Biochemist: What is the target, and where does the binder sit?

Structural biologist: It is RsfS, the ribosomal silencing factor of Haemophilus influenzae. The site spans a sheet of strands, nearby loops and a helical stretch toward the C-terminus. A 63-residue minibinder lays its second helix across it.

Biochemist: The target sequence is: MALVEFLMETLDGLKGTDIVHFDVRGKSSITDNMIICTGTSSRQVSAMADNLITECKKAGFETFGEEGKNTADWIVVDLGQAIVHIMQRDAREMYQLEKLWA

The starting binder is: MSEELEKAIKEIEKLLEEQKKALNEWYDSTEEKDNDVEAFYKFNMIMLKLAKKRVEKAKEANQ

Predicted complex (target, then binder):
């Protein structure tokens, strides 16, 4: 899917780590794809989210919303057919969201 | 269309309040903290907030 490929390449270019993709059709009603990415700090997580949204808009992909900027340990960006979770390492290890989709 | 979208927003808000109440009751319980339970509630609340924003965006587009 062009959107998923674009998101994973963009997150990699923004120095995100441990970038994984889950096809969640049949498991979630809100989207088709979940992507999880790790950042090293709240500042990097917030910057990655801002830059991801900017790059998506430049590429012609609509953004529908964003959550979690206040604490920036777990920011979620809604691209419609994909939702991106950008998490600090500690939050990612604590919540282990992939268990919800495995 | 606009009335249907407003009803959807109100339903999402109700679900959000129910999740917030359930999470707070879980925090107030004497059970040991379980990261999986916390993740479940927080994930659901985030998804509902995103869904609400999608409906709000659709409502504005129809104005």

Structural biologist: All structures here, and all gains or losses in binding, are computed rather than measured.

Biochemist: Do E6K, N35R, V37T and K49R together give the binder better affinity?

Structural biologist: No, predicted affinity is poorer, so the starting design stays. Binder Arg35 touches target Met94 as asparagine did, while positions 6 and 37 make no lasting contact. Binder Arg49 adds a salt bridge to target Glu67 and Phe43 reaches target Leu97, but binder Glu38 leaves target Tyr95. An extra salt bridge does not guarantee improvement.

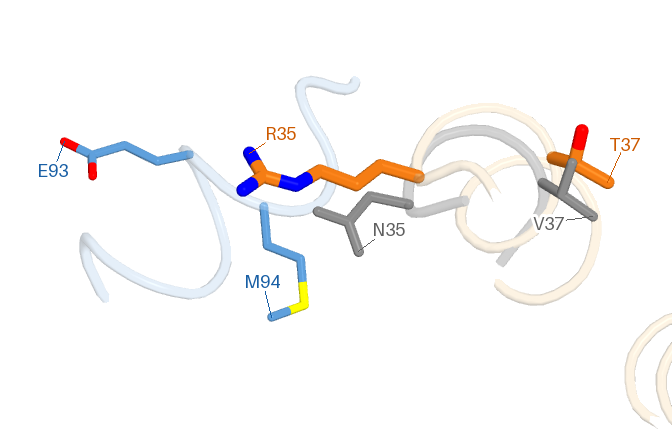
N35R and V37T with target Glu93 and Met94, showing old side chains in gray, new ones in orange and target residues in blue. Each close-up shows one of several predicted models, with close polar atoms joined by dashes; the discussion ignores those that don't recur across predictions.

Biochemist: Does the D36V, A39G variant retain, exceed or fall short of the starting binding?

Structural biologist: It is predicted to exceed it, and both mutations carry forward. Binder position 36 trades a salt bridge with target Lys99 for packing against Gln96. Binder Ala39 rested on target Tyr95, whereas glycine only grazes Trp74, Tyr95 and Leu97. The binder's Phe40, Phe43 and Leu50 gain contacts with target Leu100, Leu97 and Gly65, respectively. Removing a methyl group may let the helix settle closer, though neither mutation is tested alone.

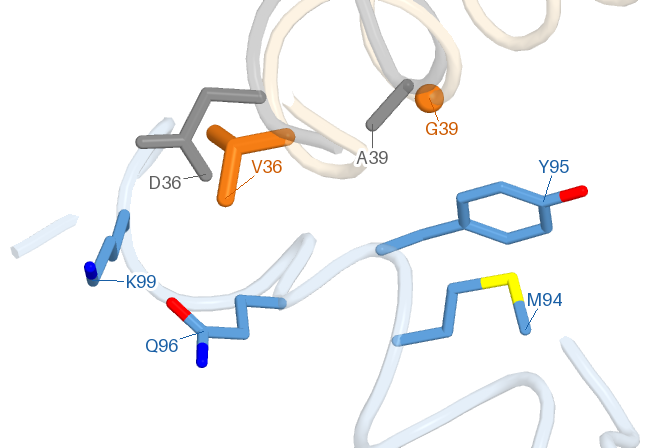
D36V and A39G with target Met94, Tyr95, Gln96 and Lys99.

Biochemist: Does adding L50H and K53Y cost affinity?

Structural biologist: Yes, the predicted loss is large, and both are dropped. Binder Leu50 lay against the target's sheet, including Val76 and Ile83, while binder Lys53 bonded to the backbone of target Glu66 and paired with Glu67. The variant cannot be placed reliably, so its contacts are unknown. Giving up an aliphatic side chain and a positive charge is a plausible cause.

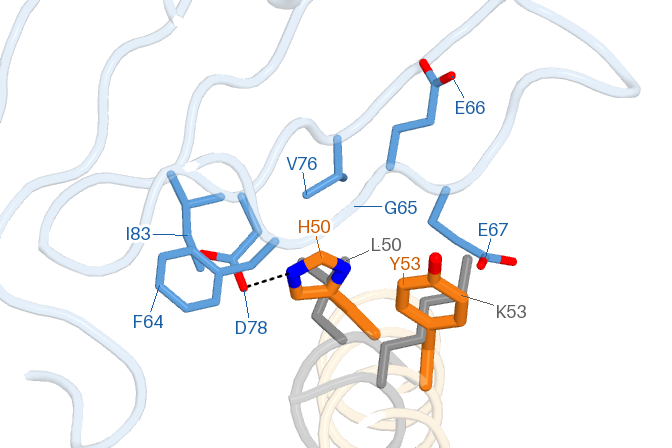
L50H and K53Y with target Glu66, Glu67, Val76, Asp78 and Ile83.

Biochemist: Do K33V and N35H give better affinity than the best design so far?

Structural biologist: Yes, modelled affinity is better, and both are kept. Binder His35 sits against target Met94 just as asparagine did, and the binder's loop position 33 has no stable contact either way. The contacts leave this gain unexplained.

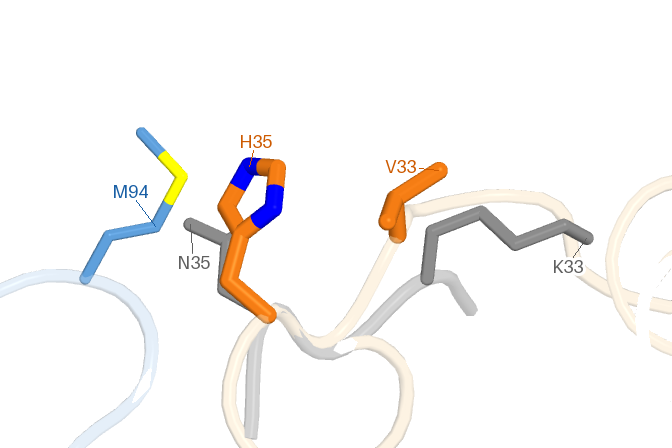
N35H and K33V with target Met94.

Biochemist: How does binding compare after S2I, T30V, F40V and E60A?

Structural biologist: It falls far short in the prediction, so the set is discarded. Of these binder positions, only 40 contacts the target, meeting Leu100 before and after. Elsewhere, binder Ala8 and Glu11 reach target Ser29, while binder Glu38 and Lys42 lose their packing and hydrogen bond with target Tyr95, and binder Leu50 leaves target Ile83. That suggests the binder shifts as a whole.

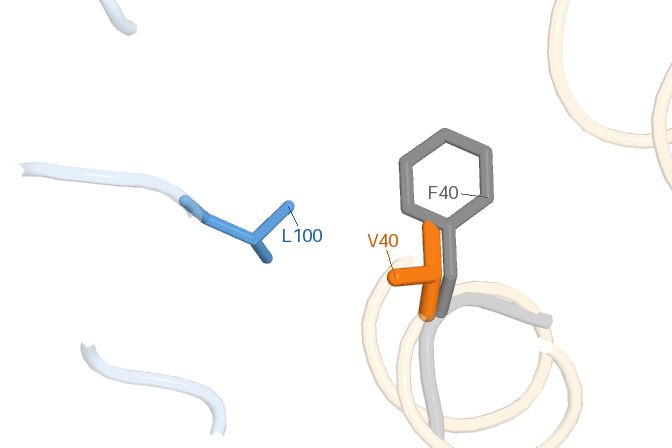
F40V with target Leu100.

Biochemist: Does the L50Q, K53H variant lose affinity?

Structural biologist: Yes, computed affinity drops sharply, and neither mutation stays. Binder Gln50 still touches target Val76 and Asp78 but lacks leucine's contacts with Gly65, Glu66, Glu67 and Ile83. Binder His53 offers target Glu67 a hydrogen bond in place of lysine's salt bridge. This patch probably prefers a nonpolar side chain beside a positive one.

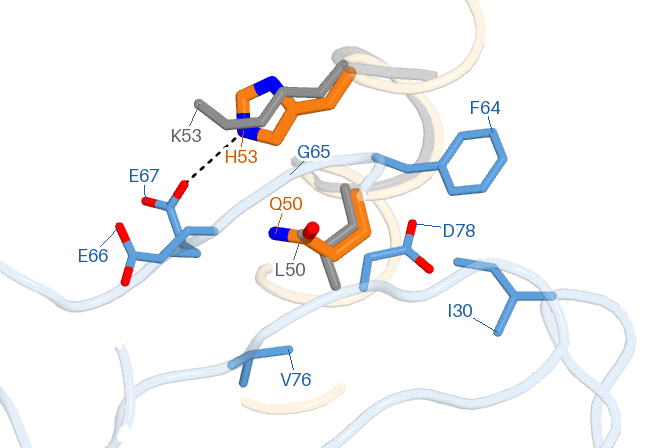
L50Q and K53H with target Gly65, Glu66, Glu67, Val76 and Asp78.

Biochemist: Does a step with Q19E, H35K, V36D and E38Y improve affinity?

Structural biologist: No, it is expected to be much poorer, and the step is rejected. Binder Asp36 gives up valine's packing on target Gln96 and restores the salt bridge to Lys99. Binder Lys35 and Tyr38 keep their predecessors' target partners, Met94 and Tyr95, and binder position 19 has none. Undoing V36D may contribute, but its effect is not isolated.

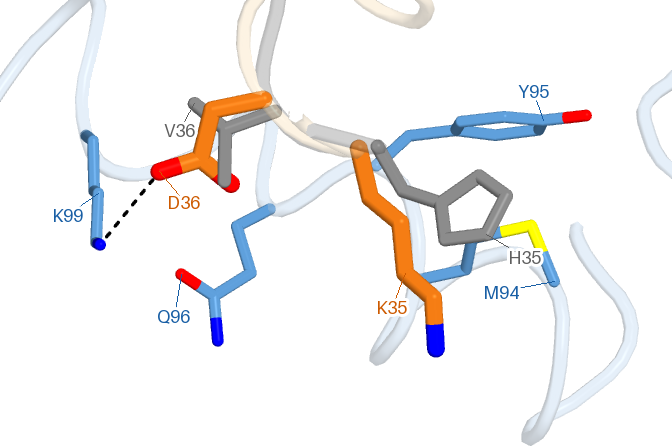
V36D and H35K with target Met94, Tyr95, Gln96 and Lys99.

Biochemist: With L15E, F40V, M45I and E60A, does binding match, exceed or trail the best design so far?

Structural biologist: It slightly exceeds it in the prediction, and all four carry forward. Binder Val40 only brushes target Leu100, where phenylalanine packed, and the other three make no steady contact, so the gain has no evident explanation. F40V and E60A also appeared in a much poorer variant, a warning against blaming every member of a group.

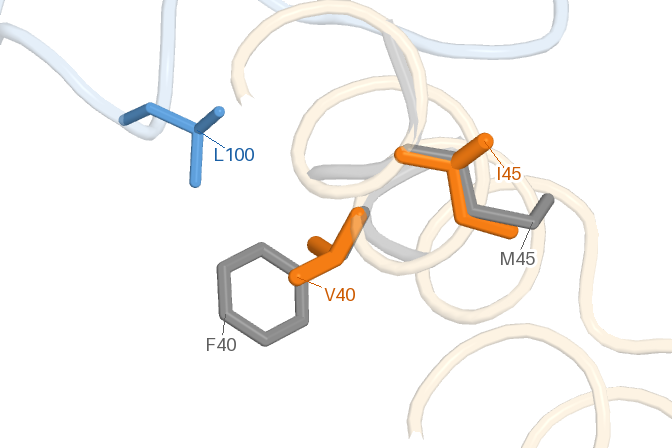
F40V and M45I with target Leu100.

Biochemist: Is affinity lost with K42Y and M47Y?

Structural biologist: Yes, a large loss is predicted, so neither is kept. Binder Tyr42 still lies against target Trp74 and Tyr95 but lacks lysine's hydrogen bond to Tyr95. Binder Tyr47 keeps methionine's contact with target Ile30 but loses Ile83. Binder Phe43 also parts from target Trp74 and Leu100, suggesting that the added rings disturb the neighbouring fit.

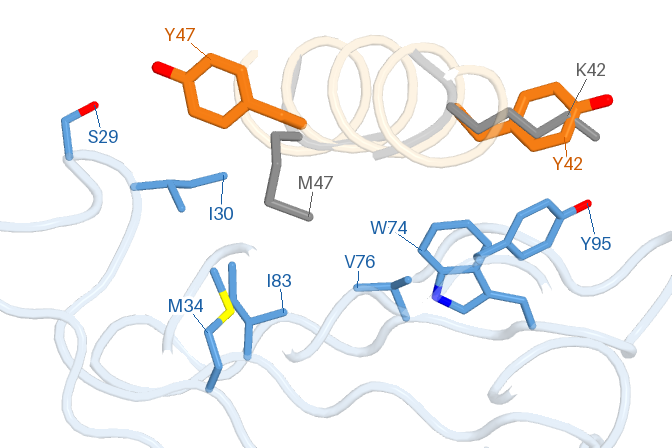
M47Y and K42Y with target Ile30, Trp74, Ile83 and Tyr95.

Biochemist: Do S2I, D28E, V36L and A51S bring better affinity?

Structural biologist: No, computed affinity is about equal, and the best design so far stands. Binder Leu36 packs against target Gln96 as valine did, and binder Ser51, like alanine, just skims target Ile30. Binder positions 2 and 28 remain without a regular partner. Either aliphatic residue seems acceptable at 36.

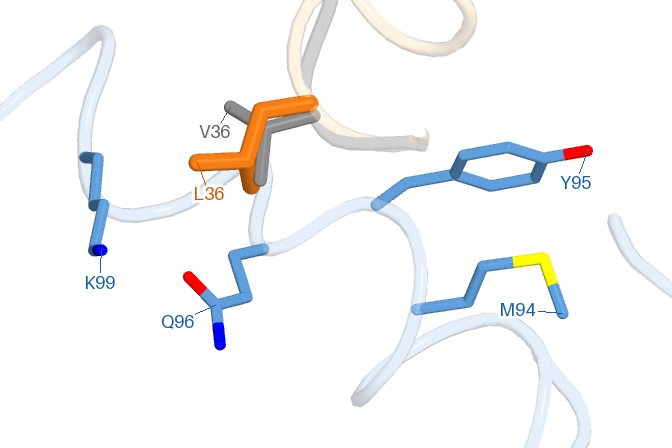
V36L with target Met94, Tyr95, Gln96 and Lys99.

Biochemist: Where do E38K and G39A leave binding?

Structural biologist: Far short of the best design so far, by prediction, so both are dropped. Binder Lys38 still touches target Tyr95, and Ala39 presses on that ring where glycine hardly reached it, but binder Val36 loses target Gln96. The restored methyl may hold the helix away, or the charge reversal may be unfavorable.

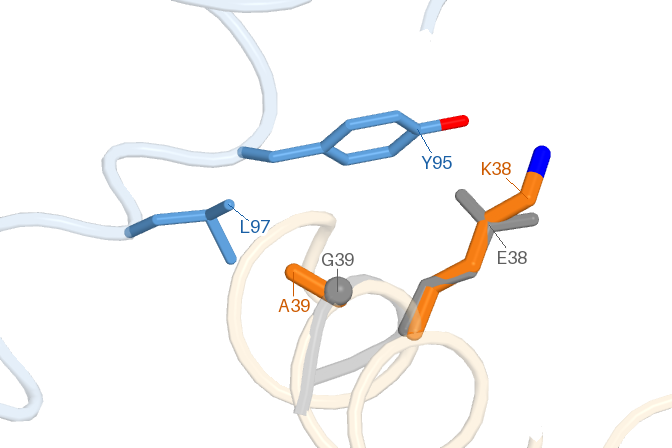
G39A and E38K with target Tyr95 and Leu97.

Biochemist: Does the F43W, R54Q variant lose affinity?

Structural biologist: Yes, modelled affinity falls, and the pair is set aside. Binder Trp43 reaches target Val76 and Ile83 but gives up phenylalanine's contacts with Leu97 and Leu100. Binder Arg54 formed a salt bridge with target Asp78 and hydrogen bonds to the Ile30 and Gly80 backbones; glutamine only hydrogen-bonds to Asp78 and stays against target Phe64. Either the larger ring or the reduced polar network could be responsible.

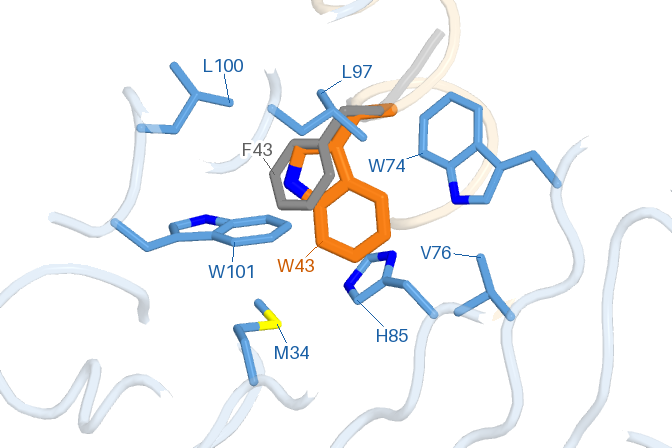
F43W with target Met34, Trp74, Val76, His85, Leu97, Leu100 and Trp101.

Biochemist: Is affinity better with H35K and E38K?

Structural biologist: No, it is predicted to be far poorer, and neither stays. Binder Lys35 keeps target Met94, but binder Lys38 loses target Tyr95. The binder's Val36 and Lys42 also leave target Gln96 and Trp74. Every variant with lysine or arginine at binder position 35 or 38 fares worse, so positive charge may be unwelcome there, although none is a single mutation.

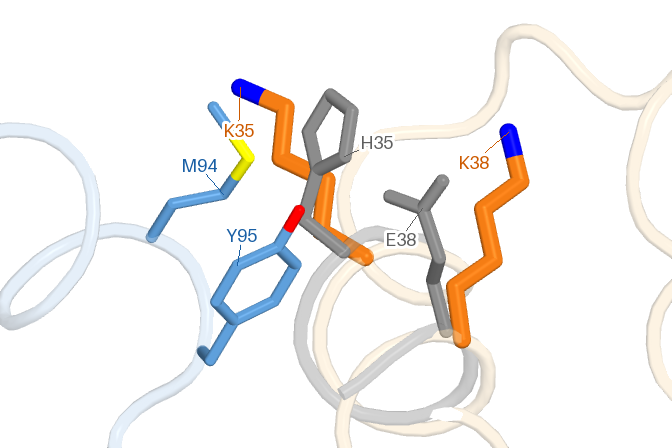
H35K and E38K with target Met94 and Tyr95.

Biochemist: Does the H35E, V36Y variant retain, exceed or fall short of the binding of the best design so far?

Structural biologist: It falls slightly short in the prediction and is not adopted. Binder Glu35 still meets target Met94, while binder Tyr36 leans on target Lys99 instead of Gln96. That exchange may account for the small cost.

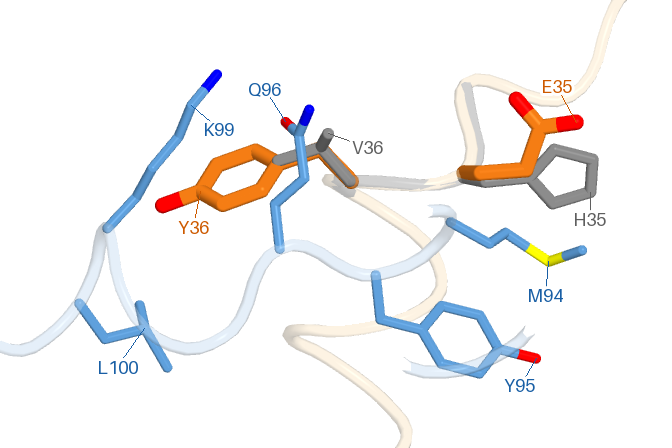
V36Y and H35E with target Met94, Tyr95, Gln96, Lys99 and Leu100.

Biochemist: Which design is best overall?

Structural biologist: The one carrying L15E, K33V, N35H, D36V, A39G, F40V, M45I and E60A. It is predicted to bind far better than the start, with a confidently modelled interface. Its sequence is: MSEELEKAIKEIEKELEEQKKALNEWYDSTEEVDHVVEGVYKFNIIMLKLAKKRVEKAKAANQ

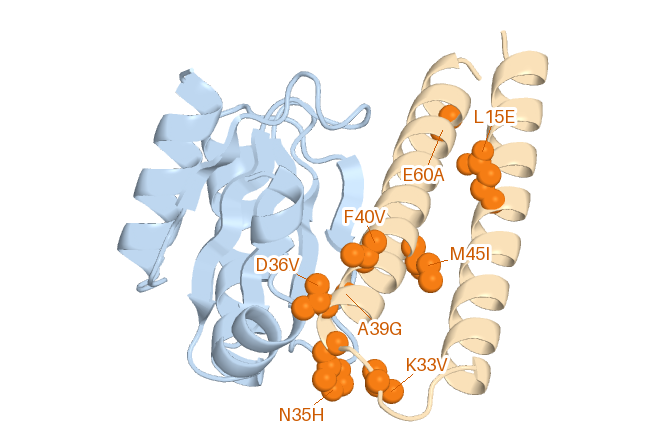
The final complex, with the target pale blue, the binder pale orange and side chains that differ from the start as orange spheres.

Biochemist: What does this target want from a binder?

Structural biologist: The predictions favor a nonpolar core on the binder's second helix: Phe43 among target Met34, Trp74, His85, Leu97, Leu100 and Trp101, with binder Ile46, Met47 and Leu50 covering target Ile30, Val76 and Ile83. Beside it, they favor positive binder residues Lys53, Arg54 and Lys57, paired with target Glu67, Asp78 and Glu62 and also bonding to the target's backbone.

Against target Met94, Tyr95 and Gln96, they favor binder His35, an aliphatic residue at 36, Glu38, a tiny Gly39 and a hydrogen-bonding Lys42. They argue against lysine or arginine at binder position 35, lysine at 38, polar replacements for Leu50, bulkier rings at 42, 43 or 47, and removing the charge at 53 or 54. Because the mutations come in groups, each individual preference remains an inference.